Student: The target is a cytoplasmic protein from an Acidobacteriota bacterium, possibly just one domain of it.

Target sequence: MAADPVEVDPKHYVVEFENDRVRVLRVKFGPHEKSVMHAHPEGISVSLTGRDMKFTLPNGRMRHLLGRAGDVVWYEAHEHLAENLSAQPYESIHIELKK

Starting minibinder: MSDRERAIEALALLAEAARDDPELVAAPVDPDGDDDGPERKLTPDGFRRAERQAAEELGLDPDEFRRLFRLLERR

Structure prediction before any mutation:
Amino acid sequence: MAADPVEVDPKHYVVEFENDRVRVLRVKFGPHEKSVMHAHPEGISVSLTGRDMKFTLPNGRMRHLLGRAGDVVWYEAHEHLAENLSAQPYESIHIELKK
Amino acid sequence: MSDRERAIEALALLAEAARDDPELVAAPVDPDGDDDGPERKLTPDGFRRAERQAAEELGLDPDEFRRLFRLLERR
């Protein structure tokens, strides 16, 4: 149904580990890079670098997300396009819960 | 079970704690607006509680939990 980031945007989303409980993605965006629109189930994200990202939602609304390395963010299930607004690379570990 | 797999299990438990206990997460950035943003940042106290709960369930002390976390940072 919703676009799987690993399938539609493998440049930015790579499976690092998967079992019947979780799927763990390594997320990497170079400077100013954008994803395609994709969806995640609920889960948690751990930033490994500083974050200066723009999320664009399906209804066109935008969110500007600033953060520091080590920030931990809970996400409800969502769909978005992500863009790294920084001249520095962004990297995080994202954990998708399966149930 | 490898240390990497333990670290992933610990993060899975942390994520489940955040899902199950809304007191661990901060309110949305704009709770009164049309902002449908999906993120909820864990408070510093919320993160420490979730971390402790996950570590206890795995039989790890906090230093072991943090070492496992650093392993995930390394490629």
């Amino acid at each position: 149904m919703a676009a799987d980031p690993v399938e539609v945007d493998p440049k930015h989303y790579v499976v690092e580990f998967e079992n019947d409980r979780v799927r763990v993605l390594r997320v990497k965006f170079g400077p100013h890079e954008k994803s395609v629109m994709h969806a995640h189930p609920e889960g948690i994200s751990v930033s490994l670098t500083g974050r200066d990202m723009k999320f664009t939602l399906p209804n066109g609304r935008m969110r500007h997300l600033l953060g520091r390395a080590g920030d931990v963010v809970w996400y409800e299930a969502h769909e978005h396009l992500a863009e790294n607004l920084s001249a520095q690379p962004y990297e995080s570990i994202h954990i998708e819960l399966k149930k | 079970m490898s240390d990497r797999e333990r670290a992933i299990e610990a993060l899975a438990l942390l994520a489940e704690a955040a899902r199950d206990d809304p007191e661990l997460v901060a309110a949305p950035v704009d709770p009164d607006g049309d902002d449908d943003g999906p993120e909820r940042k864990l408070t510093p106290d919320g993160f420490r509680r979730a971390e402790r709960q996950a570590a206890e369930e795995l039989g790890l002390d906090p230093d072991e939990f943090r070492r496992l976390f650093r392993l995930l940072e390394r490629r």

Tutor: Every structure and every effect on binding here is a computed prediction, not a measurement.

Student: The first step is E73W+R74D. The binder's E73 rests on the target's L48, and R74 grazes the target's R26. Is this a neutral change for binding?

Tutor: Yes, it is predicted to be about neutral, and the starting design stays. W73 lies against the target's L48 and G70 and hydrogen-bonds to the L48 backbone, while D74 makes no lasting contact. The binder's R75 slips off R26, so gains and losses may cancel.

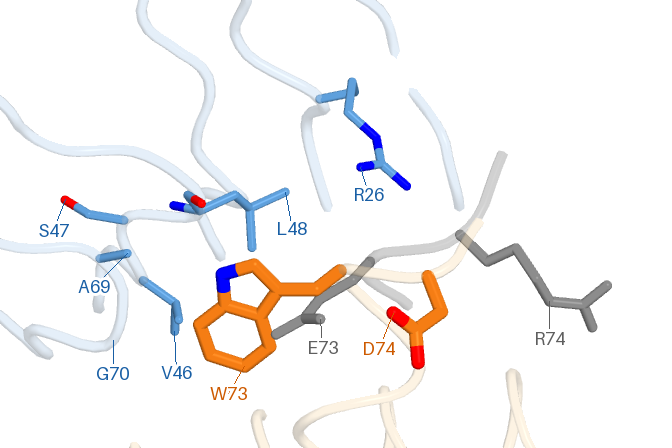
E73W+R74D near the target's R26, L48 and G70, with old side chains gray, new ones orange and target residues blue. In every panel, a dashed line is a polar contact in that particular model; the text follows the consensus of the predictions, so the two can differ.

Student: In the binder's third helix, F69 touches the target's V46, and E73 its L48. Would F69L+E73R leave binding unaffected?

Tutor: Essentially, by prediction, and neither replacement is kept. L69 loses V46, while R73 still lies on L48. This patch seems to tolerate either charge.

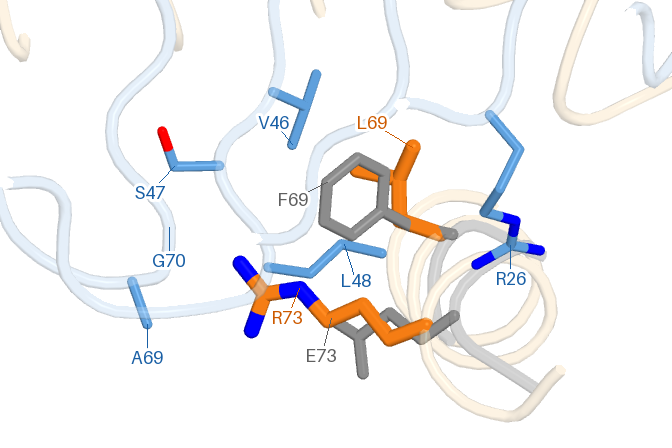
F69L+E73R near the target's V46 and L48.

Student: In the first helix, the binder's E16 forms a salt bridge with the target's R21, and R19 with its E42. Both touch the target's L97, and R19 also its W74. How would binding shift with E16Q+R19I?

Tutor: It is predicted to weaken greatly, so the starting design stays. No reliable bound arrangement emerges. Removing both charges probably costs both salt bridges, though I can't divide the blame.

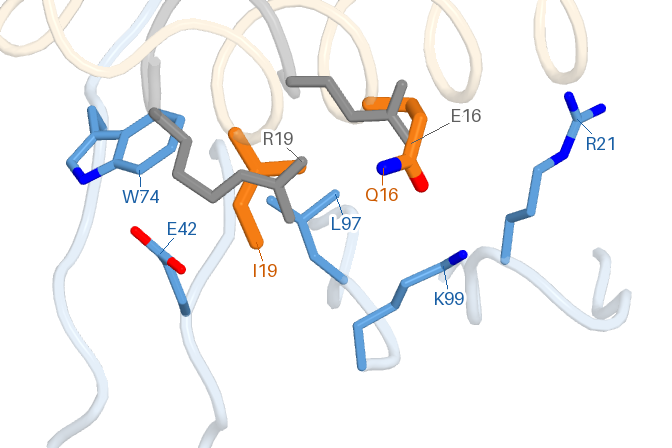
E16Q+R19I near the target's R21, E42, W74 and L97.

Student: A12, in the first helix, only brushes the target's R21, V22 and L97, and the loop residue P31 has no stable contact. How do you rate A12R+P31V?

Tutor: Highly beneficial in the prediction, and it becomes the best design so far. R12 lies along the target's R21 and V22 despite the like charge on R21, although the binder's E9 loses its salt bridge there. V31 packs against the target's H64 and L66 and forms a backbone hydrogen bond with H64. Valine has the backbone NH that proline lacks, which may help the loop join that strand, but either replacement could supply the gain.

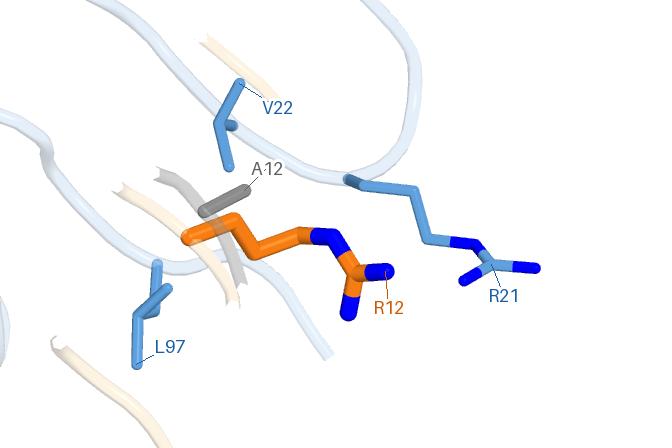
A12R beside the target's R21, V22 and L97.

Student: The binder's A18 and R19 both touch the target's W74, and R19 pairs with its E42. How does A18M+R19M affect the favourability of binding?

Tutor: The computed favourability falls sharply, and both are discarded. There is no dependable docking to inspect. Methionine cannot make the salt bridge at 19 and may be too bulky at 18.

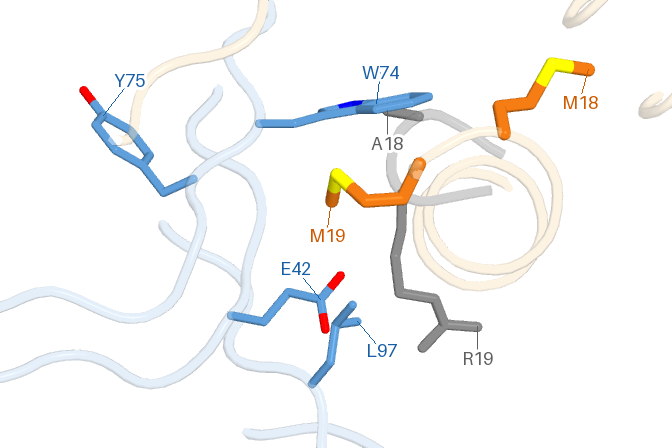
A18M+R19M near the target's E42, W74 and L97.

Student: Is I8M+R19D neutral? The binder's I8 sits on the target's F17 and V24, and R19 still meets its E42 and W74.

Tutor: No, it is predicted to be very detrimental and is dropped. The complex again has no trustworthy arrangement. Aspartate would put a negative charge near E42. Each pair that removes R19 fares badly, which suggests it matters, although it never changes alone.

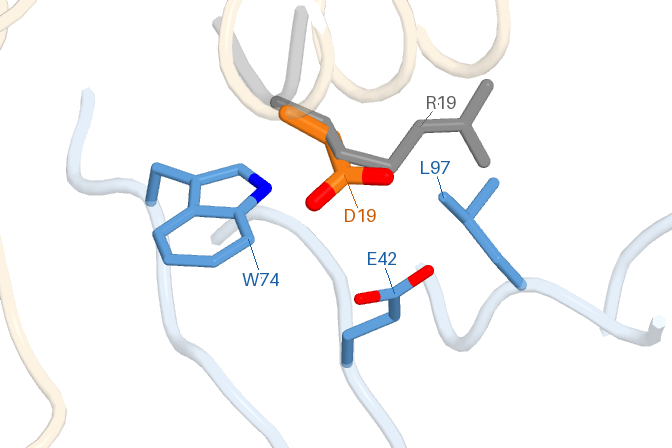
R19D near the target's E42, W74 and L97.

Student: L42, on the binder's second strand, packs against the target's V72 and shares a backbone hydrogen bond with it. Would L42K leave binding as it is?

Tutor: No, predicted binding drops, so leucine stays. K42 holds no steady contact, and the binder docks differently. A charged side chain probably suits this hydrophobic spot poorly, and the backbone pairing goes with it.

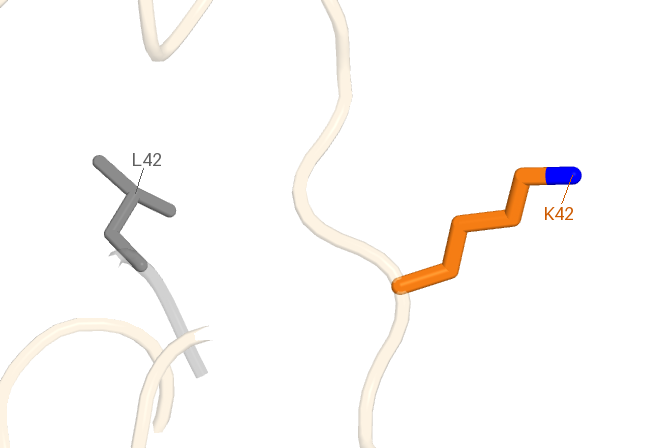
L42K, with the old binder laid onto the new pose and no target residue near enough to draw.

Student: In the binder's loop, V31 holds the target's H64 and L66, and D36 forms salt bridges with its R61 and R63. Which way would V31Q+D36F move binding?

Tutor: The model has it weakening, and the pair is set aside. Q31 only skims H64. F36 rests on R61 without any salt bridge, and the binder's D34 loses its own bridge to R61. Lost backbone pairing and lost charge pairing are both plausible causes.

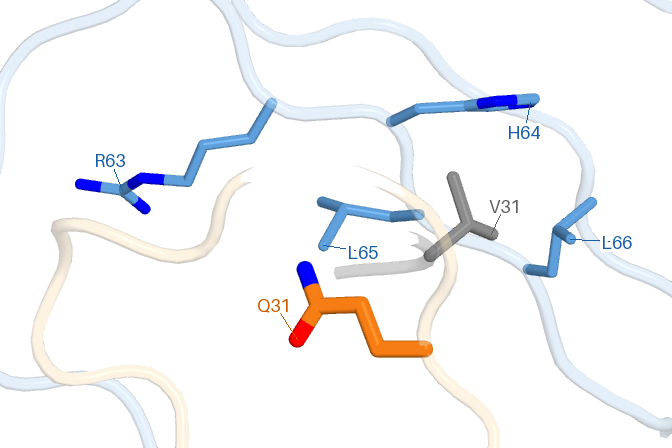
V31Q beside the target's H64 and L66.

Student: A18 touches the target's W74, while E73 touches its L48 and has a backbone hydrogen bond to its R26. What is your rating of A18F+E73R?

Tutor: Very harmful, as computed, so neither is kept. F18 still meets W74, and R73 keeps L48 but loses R26. The binder's L42 also loses its backbone bond to the target's V72. Since E73R was tolerated in an earlier pair, I suspect the large ring at 18 pries the strands apart.

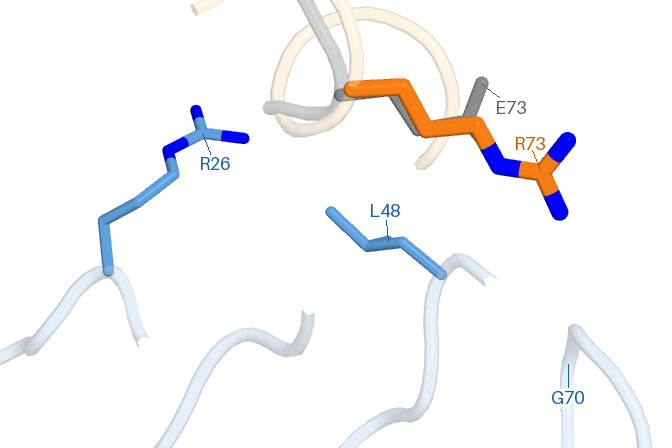
E73R near the target's R26, L48 and G70.

Student: The binder's strand residue R40 pairs backbones with the target's W74, and E73 contacts its R26 and L48. What does R40Y+E73N do to the favourability of binding?

Tutor: It goes down in the prediction, and the best design so far stands. Y40 keeps the backbone bond and adds packing on the target's W74 and E76, while N73 keeps L48 but not R26. That lost hydrogen bond may matter, or the lost positive charge near E76.

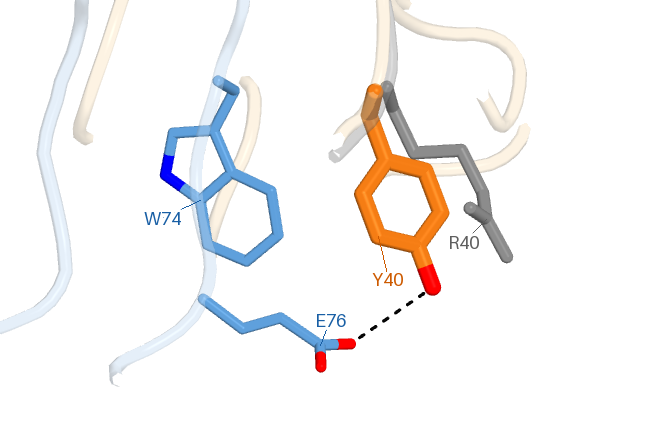
R40Y beside the target's W74 and E76.

Student: F47, in the binder's second helix, leans on the target's V72. Is F47V neutral?

Tutor: Yes, about neutral by prediction, and it isn't adopted. V47 still reaches V72, and the binder's L14 now touches it too. A smaller hydrophobic group seems sufficient.

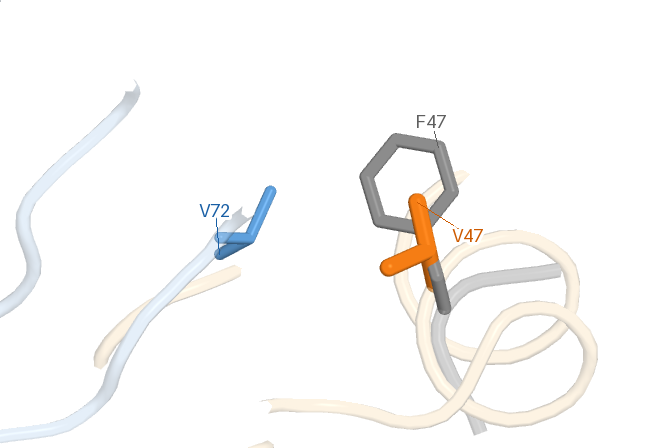
F47V beside the target's V72.

Student: The binder's L14 hardly reaches the target's I44, and the loop residue D61 has no regular contact. Is it true that L14I+D61S leaves binding unaffected?

Tutor: No, predicted binding rises, making this the best design so far. I14 still only grazes I44, and S61 has no regular contact either, so the contacts don't explain the gain.

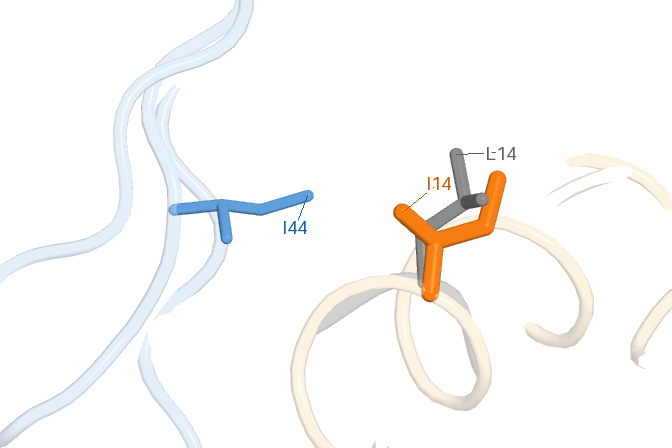
L14I near the target's I44.

Student: The binder's F69 now has no steady hold on the target. How would binding shift with F69W?

Tutor: Hardly at all, according to the model, so F69 stays. W69 reaches the target's V46, and the binder's D30 gains a hydrogen bond to its H64 backbone. With leucine also tolerated earlier, position 69 looks peripheral.

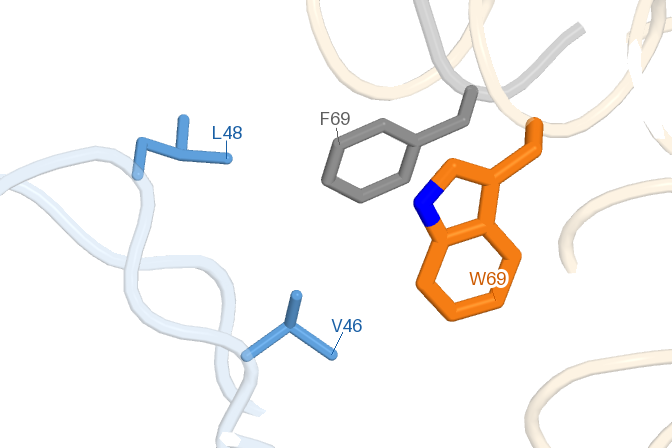
F69W near the target's V46 and L48.

Student: The binder's K41 packs on the target's D71 and V73 and forms a salt bridge with D71. A54, in the second helix, has no lasting contact. How do you rate K41R+A54I?

Tutor: Harmful, the prediction says, and neither carries forward. R41 keeps the salt bridge but loses the packing, and I54 makes no steady contact. Lysine may fit that surface better, or isoleucine may disturb the binder's own fold.

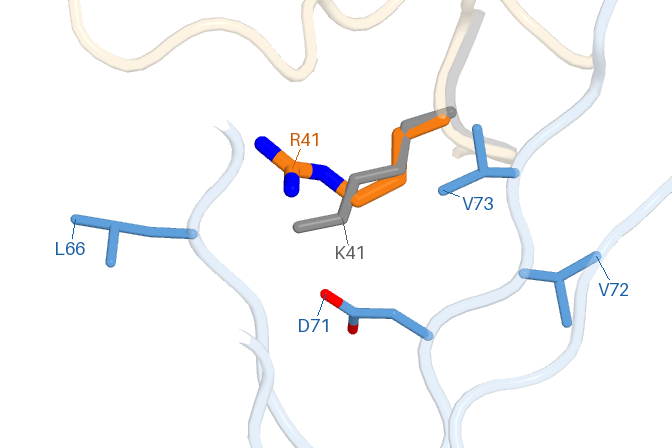
K41R near the target's D71 and V73.

Student: The binder's loop residue P28 has no stable contact with the target. How does P28V affect the favourability of binding?

Tutor: The computed favourability goes up, and this becomes the best design so far. V28 packs on the target's L65 and makes a backbone hydrogen bond to its R63. The binder's L11 also gains contact with the target's V46. Replacing the rigid proline probably lets the loop settle against the strand.

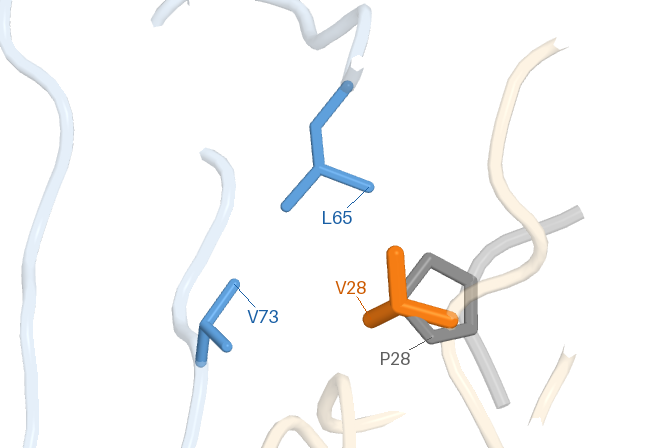
P28V beside the target's L65 and V73.

Student: V25, on the binder's first strand, currently has no steady target contact. Is V25F a neutral change?

Tutor: No, it is predicted to be strongly detrimental, so valine stays. F25 reaches the target's W74, but the binder's A15 loses that same residue. The added ring may crowd out the helix's closer fit.

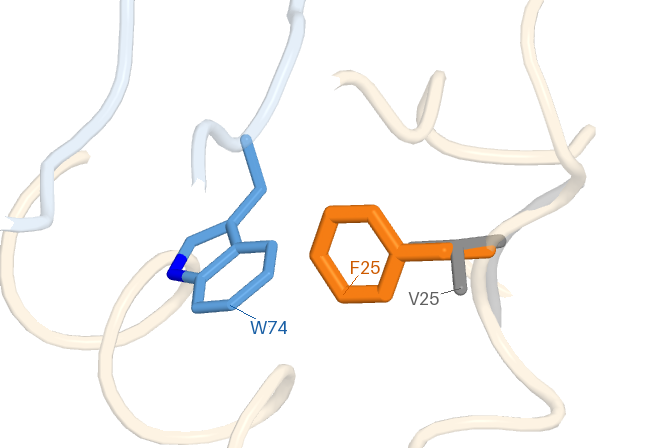
V25F beside the target's W74.

Student: The binder's A18 rests against the target's W74. Would A18G leave binding unaffected?

Tutor: No, predicted binding drops steeply, and alanine is retained. G18 scarcely touches W74, and the binder's A15 loses it too. Glycine removes the methyl group and may loosen the helix. Since the pairs with methionine or phenylalanine here also fare poorly, alanine seems the fitting size.

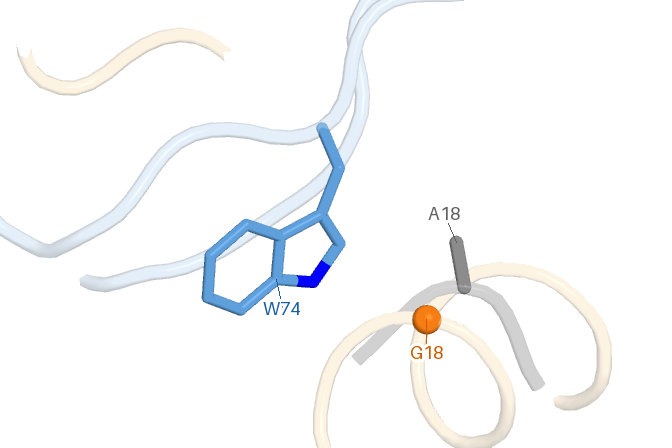
A18G beside the target's W74.

Student: Which design is best overall?

Tutor: The one carrying A12R+L14I+P28V+P31V+D61S. It is predicted to bind far better than the start, with a confidently modelled interface.

Final sequence: MSDRERAIEALRLIAEAARDDPELVAAVVDVDGDDDGPERKLTPDGFRRAERQAAEELGLSPDEFRRLFRLLERR

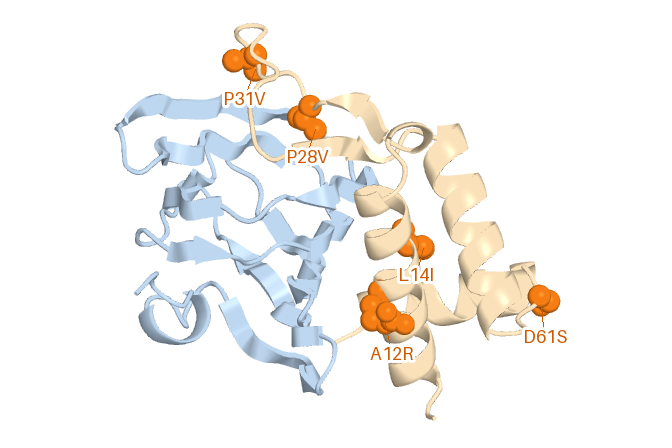
The final complex, with the target pale blue, the binder pale orange and the side chains that differ from the start as orange spheres.

Student: So what does this target want from a binder?

Tutor: The predictions favor a first helix that lays the hydrophobic I8, L11 and A15 across the target's F17, V24, I44, V46, I95 and L97. They favor alanine at binder position 18 against the target's W74, and apparently arginine at 19 opposite its E42.

They also favor backbone pairing from the binder's P38, R40 and L42 to the target's E76, W74 and V72, with a hydrophobic side chain at 42. In the binder's loop, valine at 28 helps, and the best design has another at 31, both against the target's R63 to L66 stretch. The acidic D34 and D36 meet the target's R61 and R63.

Binder positions 47 and 69 look tolerant. The things to avoid appear to be glycine or bulk at 18, a large ring at 25, lysine at 42 and loss of the positive charge at 19. An added contact is not enough if it unsettles the fit around the target's W74.